Student: The target is a YCII-related domain-containing protein from Hyphomicrobiales: MYVILLRFSSNKQAASSHMAGHNEWIRTGVADGVFLVVGSLQPQQGGAIIARGESREAIEQRVASDPFVREDVVRPEILEMSVNVVADSMAFLTENQAA

The starting nanobody, numbered sequentially along its chain, is: DVQLVESGGGLVHPGGSLRLSCAASGRTSYIYHMGWFRQAPGKDREFVAAITRVGGSTYYADSVQGRFTISRDNDKNSVYLQMNSLKPEDTAVYYCAAAENVWFNREAEFYDYWGRGTQVTVSS

The two are predicted to dock like this:
């Protein structure tokens, strides 16, 4: 499971030019079942994504394909997290870890 | 495409209240922010309030904090702006807006869809 931090860089002002591609990148990650949560870091510090269901190498390649990452609008940090405890409503986070 | 239809504008005395409504139709499944902007004559369009589709987080301009409340009804694809303690400086055309992006909800340039506007006039 991954926590992906997308912090704004010095090129933040390019966001509007790449927003359509970035929005499509988000939609693809959600549709593929990889992105579970997508949100904004407050106050105005960028975004964060909770992701699962692919290898470290695959998630790194996925993140590198983000137009915001390619154009230095954001700089990614990928934190890998082992899931040890879940709330009852989140029991699905412990499923499918076996192939 | 998304269409936004505002209602509820009008004339009200200072200290009064109005409730604005905005109904969204079309391809609304990709809309992550809905909100309100306003424009007074001779001024730039300014942010008033926004609400997220998921989680219902709310955001307000400082000038309206504590007086205005944004809410949503996902079954009707609608957002509402309850405006209390209205002041003459709240007089403006109020626009409903919707955005596909998940990050930015305070800047008009990041909103993809806009309503026609509804006039709010606060006068003695």
């Amino acid at each position: 499971m991954y926590v992906i931090l997308l912090r704004f860089s010095s090129n933040k002002q390019a966001a509007s030019s790449h927003m359509a591609g970035h929005n499509e990148w988000i939609r693809t990650g959600v549709a593929d079942g990889v992105f579970l949560v997508v949100g904004s870091l407050q106050p105005q510090q960028g975004g964060a994504i909770i992701a699962r269901g692919e290898s470290r190498e695959a998630i790194e390649q996925r993140v590198a394909s983000d137009p915001f990452v390619r154009e230095d609008v954001v700089r990614p940090e990928i934190l890998e997290m082992s899931v040890n405890v879940v709330a009852d409503s989140m029991a699905f986070l412990t499923e499918n870890q076996a192939a | 495409d998304v269409q936004l239809v505002e209602s509820g504008g009008g004339l009200v005395h200072p200290g009064g209240s109005l409730r604005l409504s905005c109904a969204a139709s079309g391809r609304t499944s990709y809309i992550y922010h809905m909100g309100w902007f306003r424009q007074a004559p001779g001024k730039d369009r300014e942010f008033v309030a926004a609400i997220t589709r998921v989680g219902g987080s709310t955001y307000y301009a400082d000038s309206v904090q504590g007086r205005f409340t944004i809410s949503r009804d996902n079954d009707k694809n609608s957002v509402y702006l309850q405006m209390n303690s209205l002041k003459p400086e709240d007089t403006a055309v109020y626009y409903c807006a919707a955005a596909e992006n998940v990050w930015f909800n305070r800047e008009a340039e990041f909103y993809d869809y806009w309503g026609r506007g509804t006039q709010v006039t606060v006068s003695s």

How does it sit?

Tutor: All structures and outcomes here are computed, so they are plausible estimates, not measurements. The binder's CDR3 lies across target helices and strands. Its Trp103 reaches His22 and the strand around Gly39, while its Phe104 and Phe110 flank Met19. Binder Glu100 and, from CDR1, Tyr30 meet target Arg27. Each round is compared with the reference, the best design so far.

Student: The first round swaps Tyr30Trp/Val102Ile. The old residues rest against target Arg27 and Val38, respectively. What happens?

Tutor: Predicted affinity increases, making this the reference. Trp30 keeps target Arg27 and adds Val30, while Ile102 shifts to Ile26. Both larger side chains may cover more nonpolar helix surface, though their contributions cannot be separated.

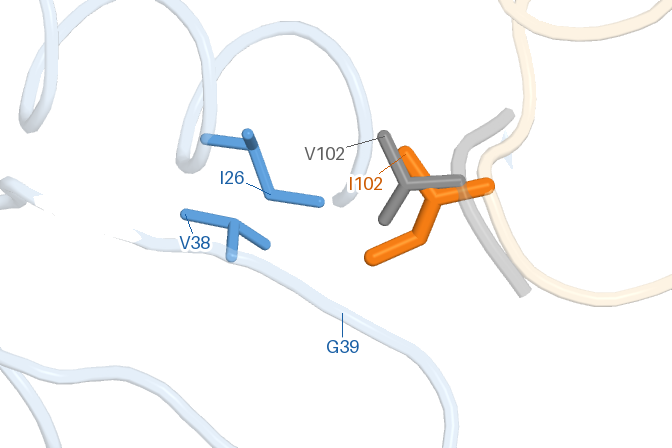
Val102Ile near target Ile26, Val38 and Gly39, with the old side chain gray, the new one orange and target residues blue. In every panel, a dashed line is a polar contact in that particular model; the description keeps to bonds found in a majority of the models.

Student: What about Glu100Thr/Glu109Thr? Glu100 forms a salt bridge with target Arg27, and Glu109 only grazes Ser16.

Tutor: The pair is predicted to destabilize the complex greatly, and no reliable pose emerges. Threonine is short and uncharged, so losing the salt bridge is a plausible cause.

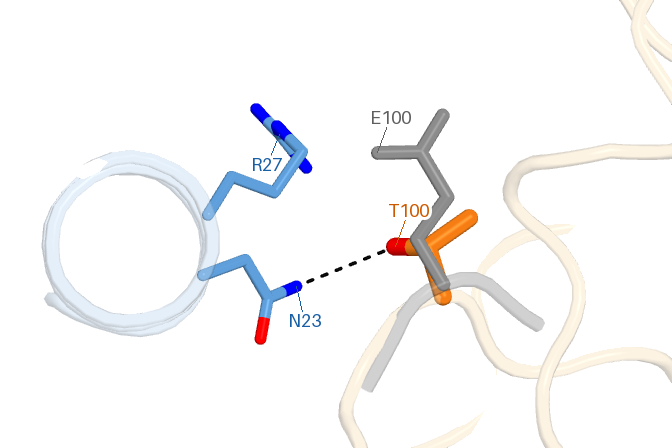
Glu100Thr with target Asn23 and Arg27.

Student: And Trp30Glu/Ile102Tyr, where Trp30 covers target Arg27 and Val30, and Ile102 touches Ile26?

Tutor: It comes out behind in the prediction, with the binder's placement uncertain. Glutamate probably covers Val30 poorly, and tyrosine may be too bulky at 102.

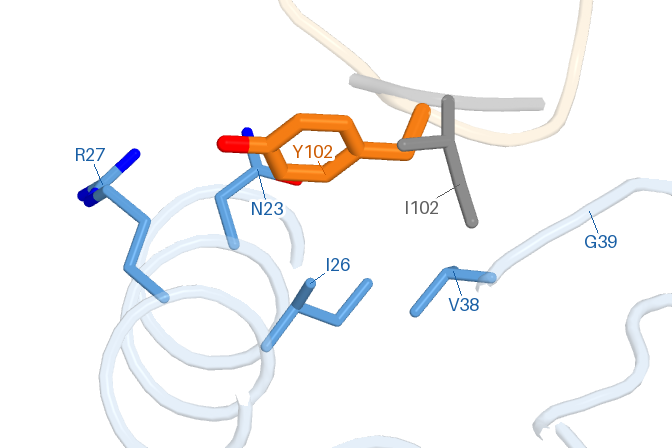
Ile102Tyr beside target Ile26, Val38 and Gly39.

Student: Trp30Glu/Glu100Leu changes both residues that meet target Arg27. How does it fare?

Tutor: It is inferior by the score. Glu30 makes no lasting contact, and Leu100 has a backbone hydrogen bond to target Asn23 in place of the salt bridge. New contacts elsewhere, including a salt bridge from binder Glu107 to target Lys12, apparently fail to compensate.

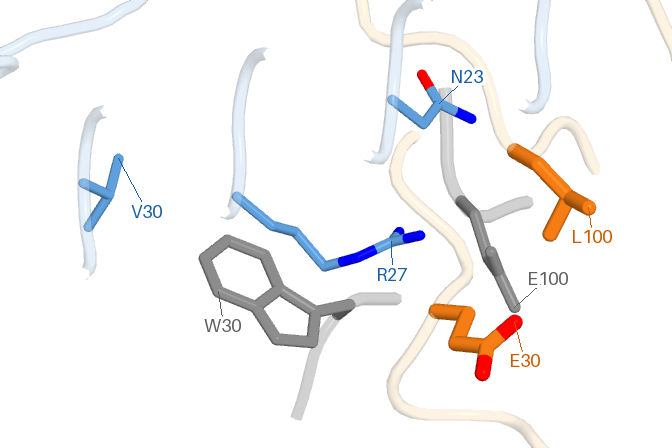
Glu100Leu/Trp30Glu with target Asn23, Arg27 and Val30.

Student: Next is Trp103Tyr/Phe104Tyr. Trp103 sits among target Leu6, Phe8, Met19, Ser40, Gly46, Gly47 and Phe68, and hydrogen-bonds to His22. Phe104 touches Phe8, Lys12, Ala15 and Met19.

Tutor: This is predicted to stabilize the complex and becomes the reference. Tyr103 keeps the His22 bond and most of that pocket, and Tyr104 meets target Phe8, Met19 and Gln44. Binder Ile102 leaves Ile26 for Gly39 and Ser40. Perhaps the smaller ring at 103 lets the loop settle against the strand.

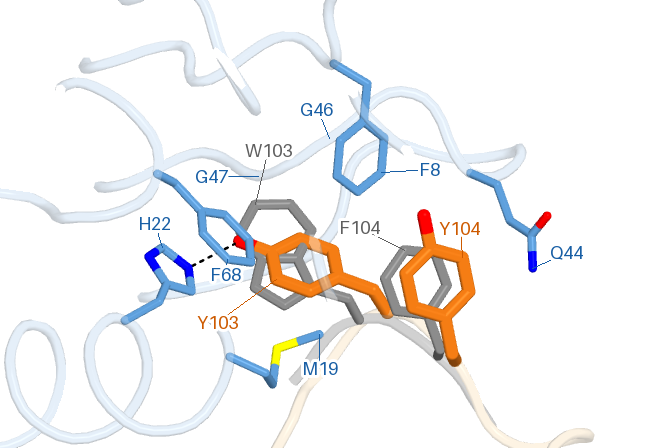
Trp103Tyr/Phe104Tyr among target Phe8, Met19, His22, Gln44 and Phe68.

Student: What of Asn101Arg/Ile102Val? Asn101 leans on target Met19. Ile102 lies along Val38, Gly39 and Ser40, with a backbone hydrogen bond to Ser40.

Tutor: Predicted affinity decreases sharply, and the pose is unresolved. The starting design accommodates valine at 102, so suspicion falls more on the long, charged arginine beside Met19.

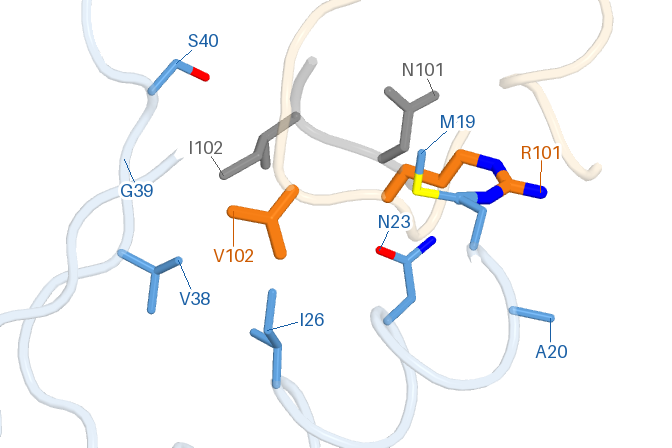
Ile102Val/Asn101Arg near target Met19, Asn23, Val38 and Ser40.

Student: And Glu100Tyr/Ile102Ala? Glu100 touches target Asn23 as well as pairing with Arg27, and Ile102 lines the strand.

Tutor: It falls far behind in the prediction, with no dependable pose. Tyrosine cannot form the salt bridge, and alanine offers the strand little surface, so either could be responsible.

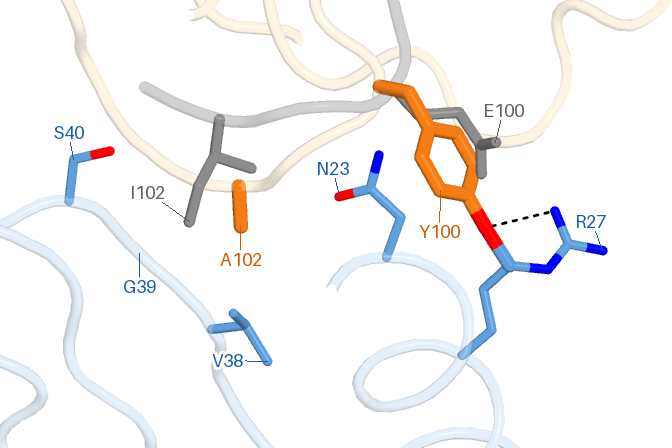
Ile102Ala/Glu100Tyr with target Asn23, Arg27, Val38 and Ser40.

Student: Glu100Asp/Asn101Arg alters the partners of target Arg27 and Met19 while keeping an acid at 100. What follows?

Tutor: It is predicted to be very harmful, and the binder has no settled position. Aspartate may be too short to reach target Arg27, but arginine at 101 is again a suspect.

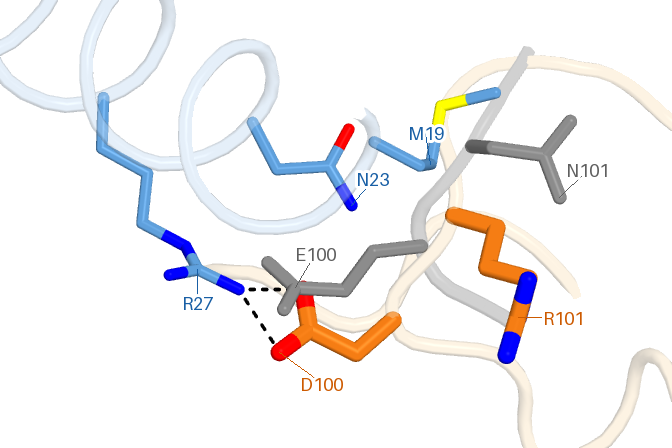
Glu100Asp/Asn101Arg beside target Met19, Asn23 and Arg27.

Student: Tyr103Phe/Tyr104Phe removes two hydroxyls. Tyr103 hydrogen-bonds to target His22, and Tyr104 touches Phe8, Met19 and Gln44.

Tutor: Predicted affinity decreases. Phe103 keeps the same neighbors but loses the hydrogen bond, while Phe104 trades target Gln44 for Lys12 and Ala15. That suggests the His22 bond matters, although both positions change together.

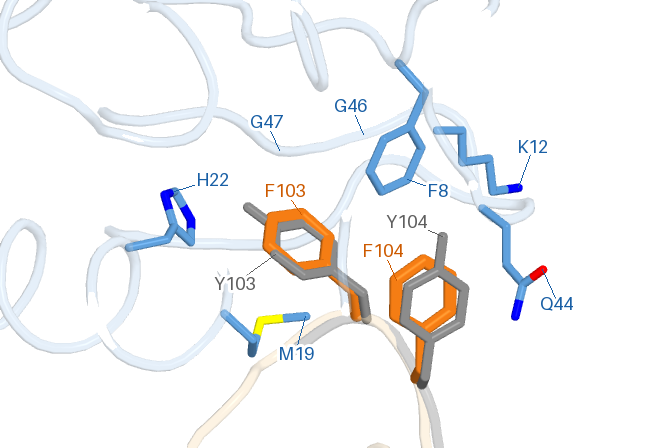
Tyr103Phe/Tyr104Phe near target Phe8, Lys12, Met19, His22 and Gln44.

Student: How about Tyr103Arg/Phe110Ile? Tyr103 fills the His22 pocket, and Phe110 rests on target Ser16 and Met19.

Tutor: This is far inferior by the score and yields no trustworthy pose. Burying a charge among the target's phenylalanines is probably costly, and isoleucine may cover Met19 less well than a ring.

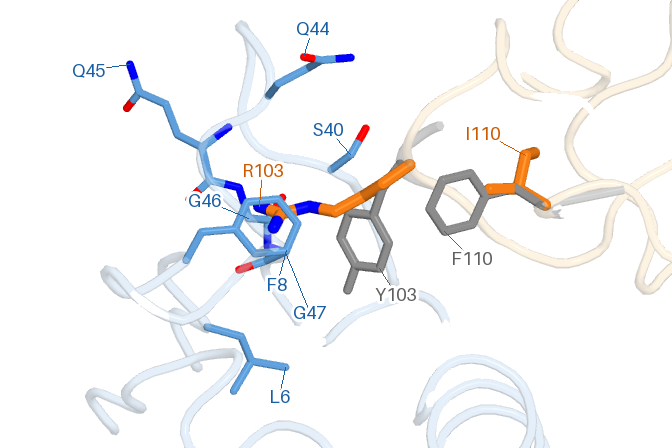
Tyr103Arg/Phe110Ile laid onto the earlier design's pose, with target Leu6, Phe8, Ser40 and Gly47.

Student: Then Glu100Asp/Tyr103Ser, at the Arg27 salt bridge and the His22 pocket?

Tutor: It is predicted to destabilize the complex severely, leaving the arrangement uncertain. Serine has a hydroxyl but presumably can neither reach target His22 nor fill the pocket, and the shorter acid may add to the loss.

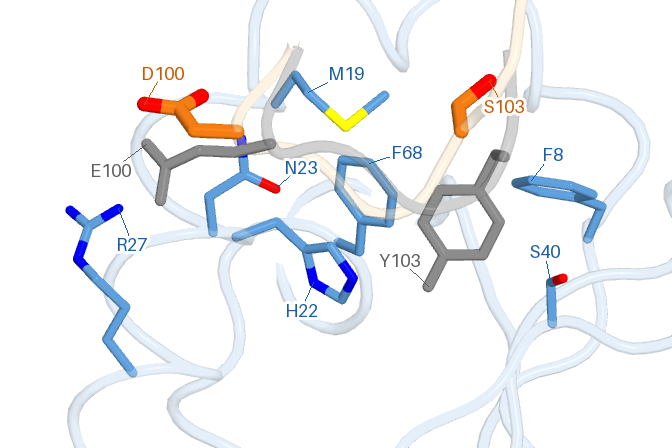
Tyr103Ser/Glu100Asp laid onto the earlier design's pose, with target Phe8, His22, Arg27 and Phe68.

Student: Ile102Leu/Tyr103Asp changes the strand contact and the pocket residue next to it. How does that go?

Tutor: Predicted affinity drops steeply, with no convincing pose. Aspartate would put a charge in largely nonpolar surroundings, which could mask any effect of leucine.

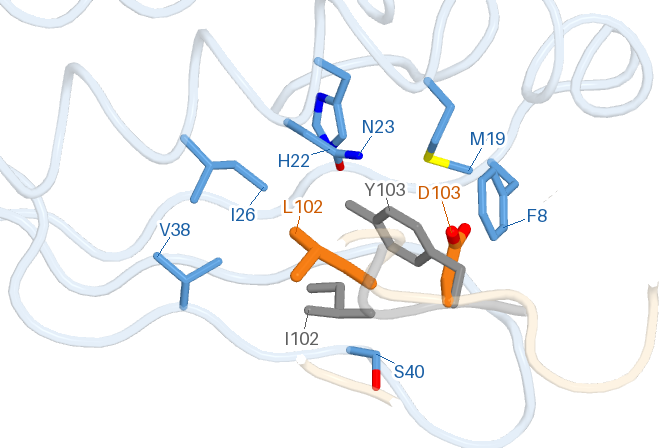
Tyr103Asp/Ile102Leu laid onto the earlier design's pose, with target Phe8, Met19, His22 and Val38.

Student: And Glu100Asp/Ile102Asp, replacing the residues that face target Arg27 and the Val38 to Ser40 stretch?

Tutor: It comes out well behind in the prediction, without a firm placement. An acid probably suits the greasy Val38 surface poorly. Aspartate at 100 never appears alone, so its share remains unclear.

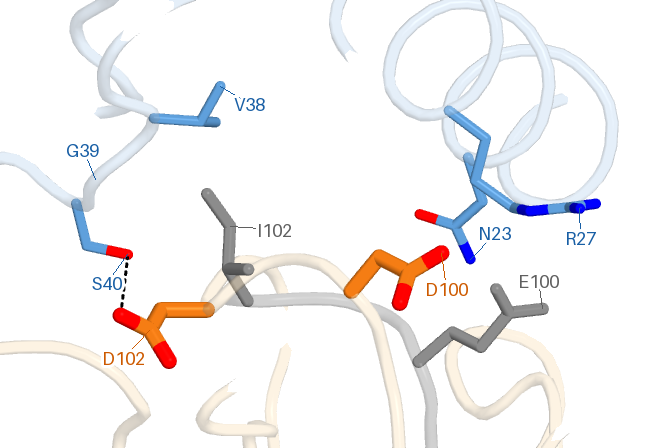
Ile102Asp/Glu100Asp with target Arg27, Val38, Gly39 and Ser40.

Student: Asn101Ile/Tyr103Leu puts aliphatic side chains at two positions touching target Met19. What is the result?

Tutor: The pair is predicted to be strongly harmful, and no clear pose forms. Hydrophobicity alone seems insufficient: leucine lacks both the flat ring and a group to bond with target His22, and branched isoleucine may disturb the loop.

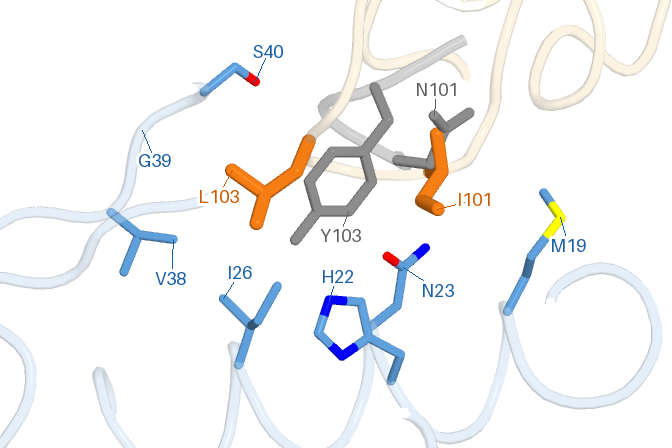
Tyr103Leu/Asn101Ile near target Met19, His22, Ile26 and Val38.

Student: What about Asn101Ser/Tyr103Trp, at those same contacts with target Met19 and His22?

Tutor: By the score it is much inferior, and its pose is doubtful. Tryptophan occupies this pocket in earlier designs, so the contacts do not explain so large a loss. Asn101 may help shape the loop, or tryptophan may fit poorly beside binder Tyr104.

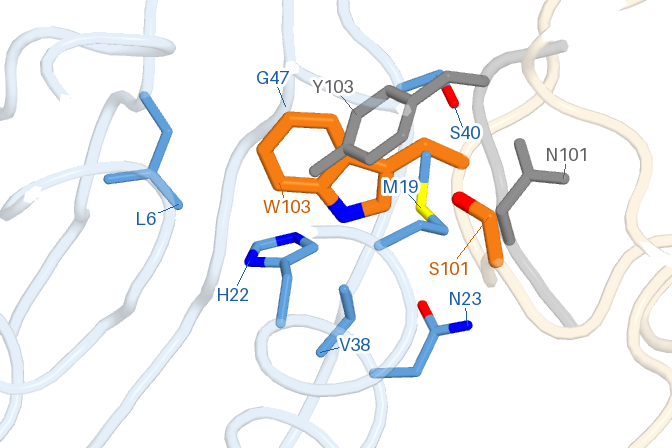
Tyr103Trp/Asn101Ser with target Leu6, Met19, His22 and Ser40.

Student: And Arg27Met/Tyr104Trp? This Arg27 is the binder's own, in CDR1, with no stable target contact. Tyr104 touches target Phe8, Met19 and Gln44.

Tutor: It is predicted to be helpful and becomes the reference. Binder Met27 also makes no lasting contact, while Trp104 keeps target Phe8 and Met19 and exchanges Gln44 for Ala15. The broader ring may cover this nonpolar patch better, though an indirect effect of Met27 is possible.

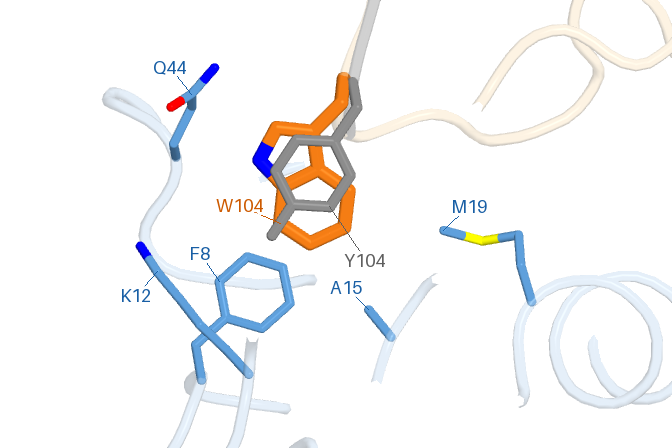
Tyr104Trp among target Phe8, Ala15, Met19 and Gln44.

Student: Which design is best overall?

Tutor: That one, carrying Arg27Met/Tyr30Trp/Val102Ile/Trp103Tyr/Phe104Trp. It comes out far ahead of the start in the prediction, although confidence in its interface is only moderate. Its sequence is: DVQLVESGGGLVHPGGSLRLSCAASGMTSWIYHMGWFRQAPGKDREFVAAITRVGGSTYYADSVQGRFTISRDNDKNSVYLQMNSLKPEDTAVYYCAAAENIYWNREAEFYDYWGRGTQVTVSS

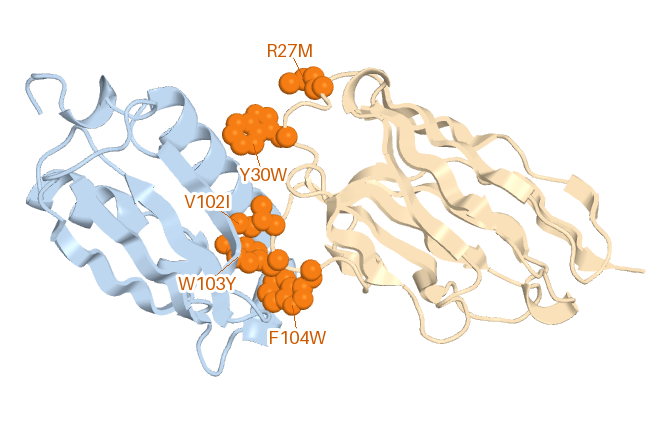
The final complex, with the target pale blue, the binder pale orange and side chains that differ from the start as orange spheres.

Student: So what does this target want from a binder?

Tutor: The predictions favor an interface carried mainly by CDR3 positions 100 to 104. At its center is tyrosine at 103, an aromatic ring that fits among target Phe8, Met19 and Phe68 and hydrogen-bonds to His22. Beside it they favor a broad aromatic at 104 over Phe8, Ala15 and Met19, and isoleucine at 102, whose backbone bonds to Ser40.

They also favor keeping Glu100 paired with target Arg27, Trp30 over target Arg27 and Val30, and the binder's Asn101 and Phe110 against Met19. In the best design, binder Glu109 adds a hydrogen bond to target Ser16.

They argue against charged, small or aliphatic residues at 103, a shorter or uncharged residue at 100, replacing Asn101, and acids at 30 or 102. Every round changes two residues, so these preferences for single positions remain inferences.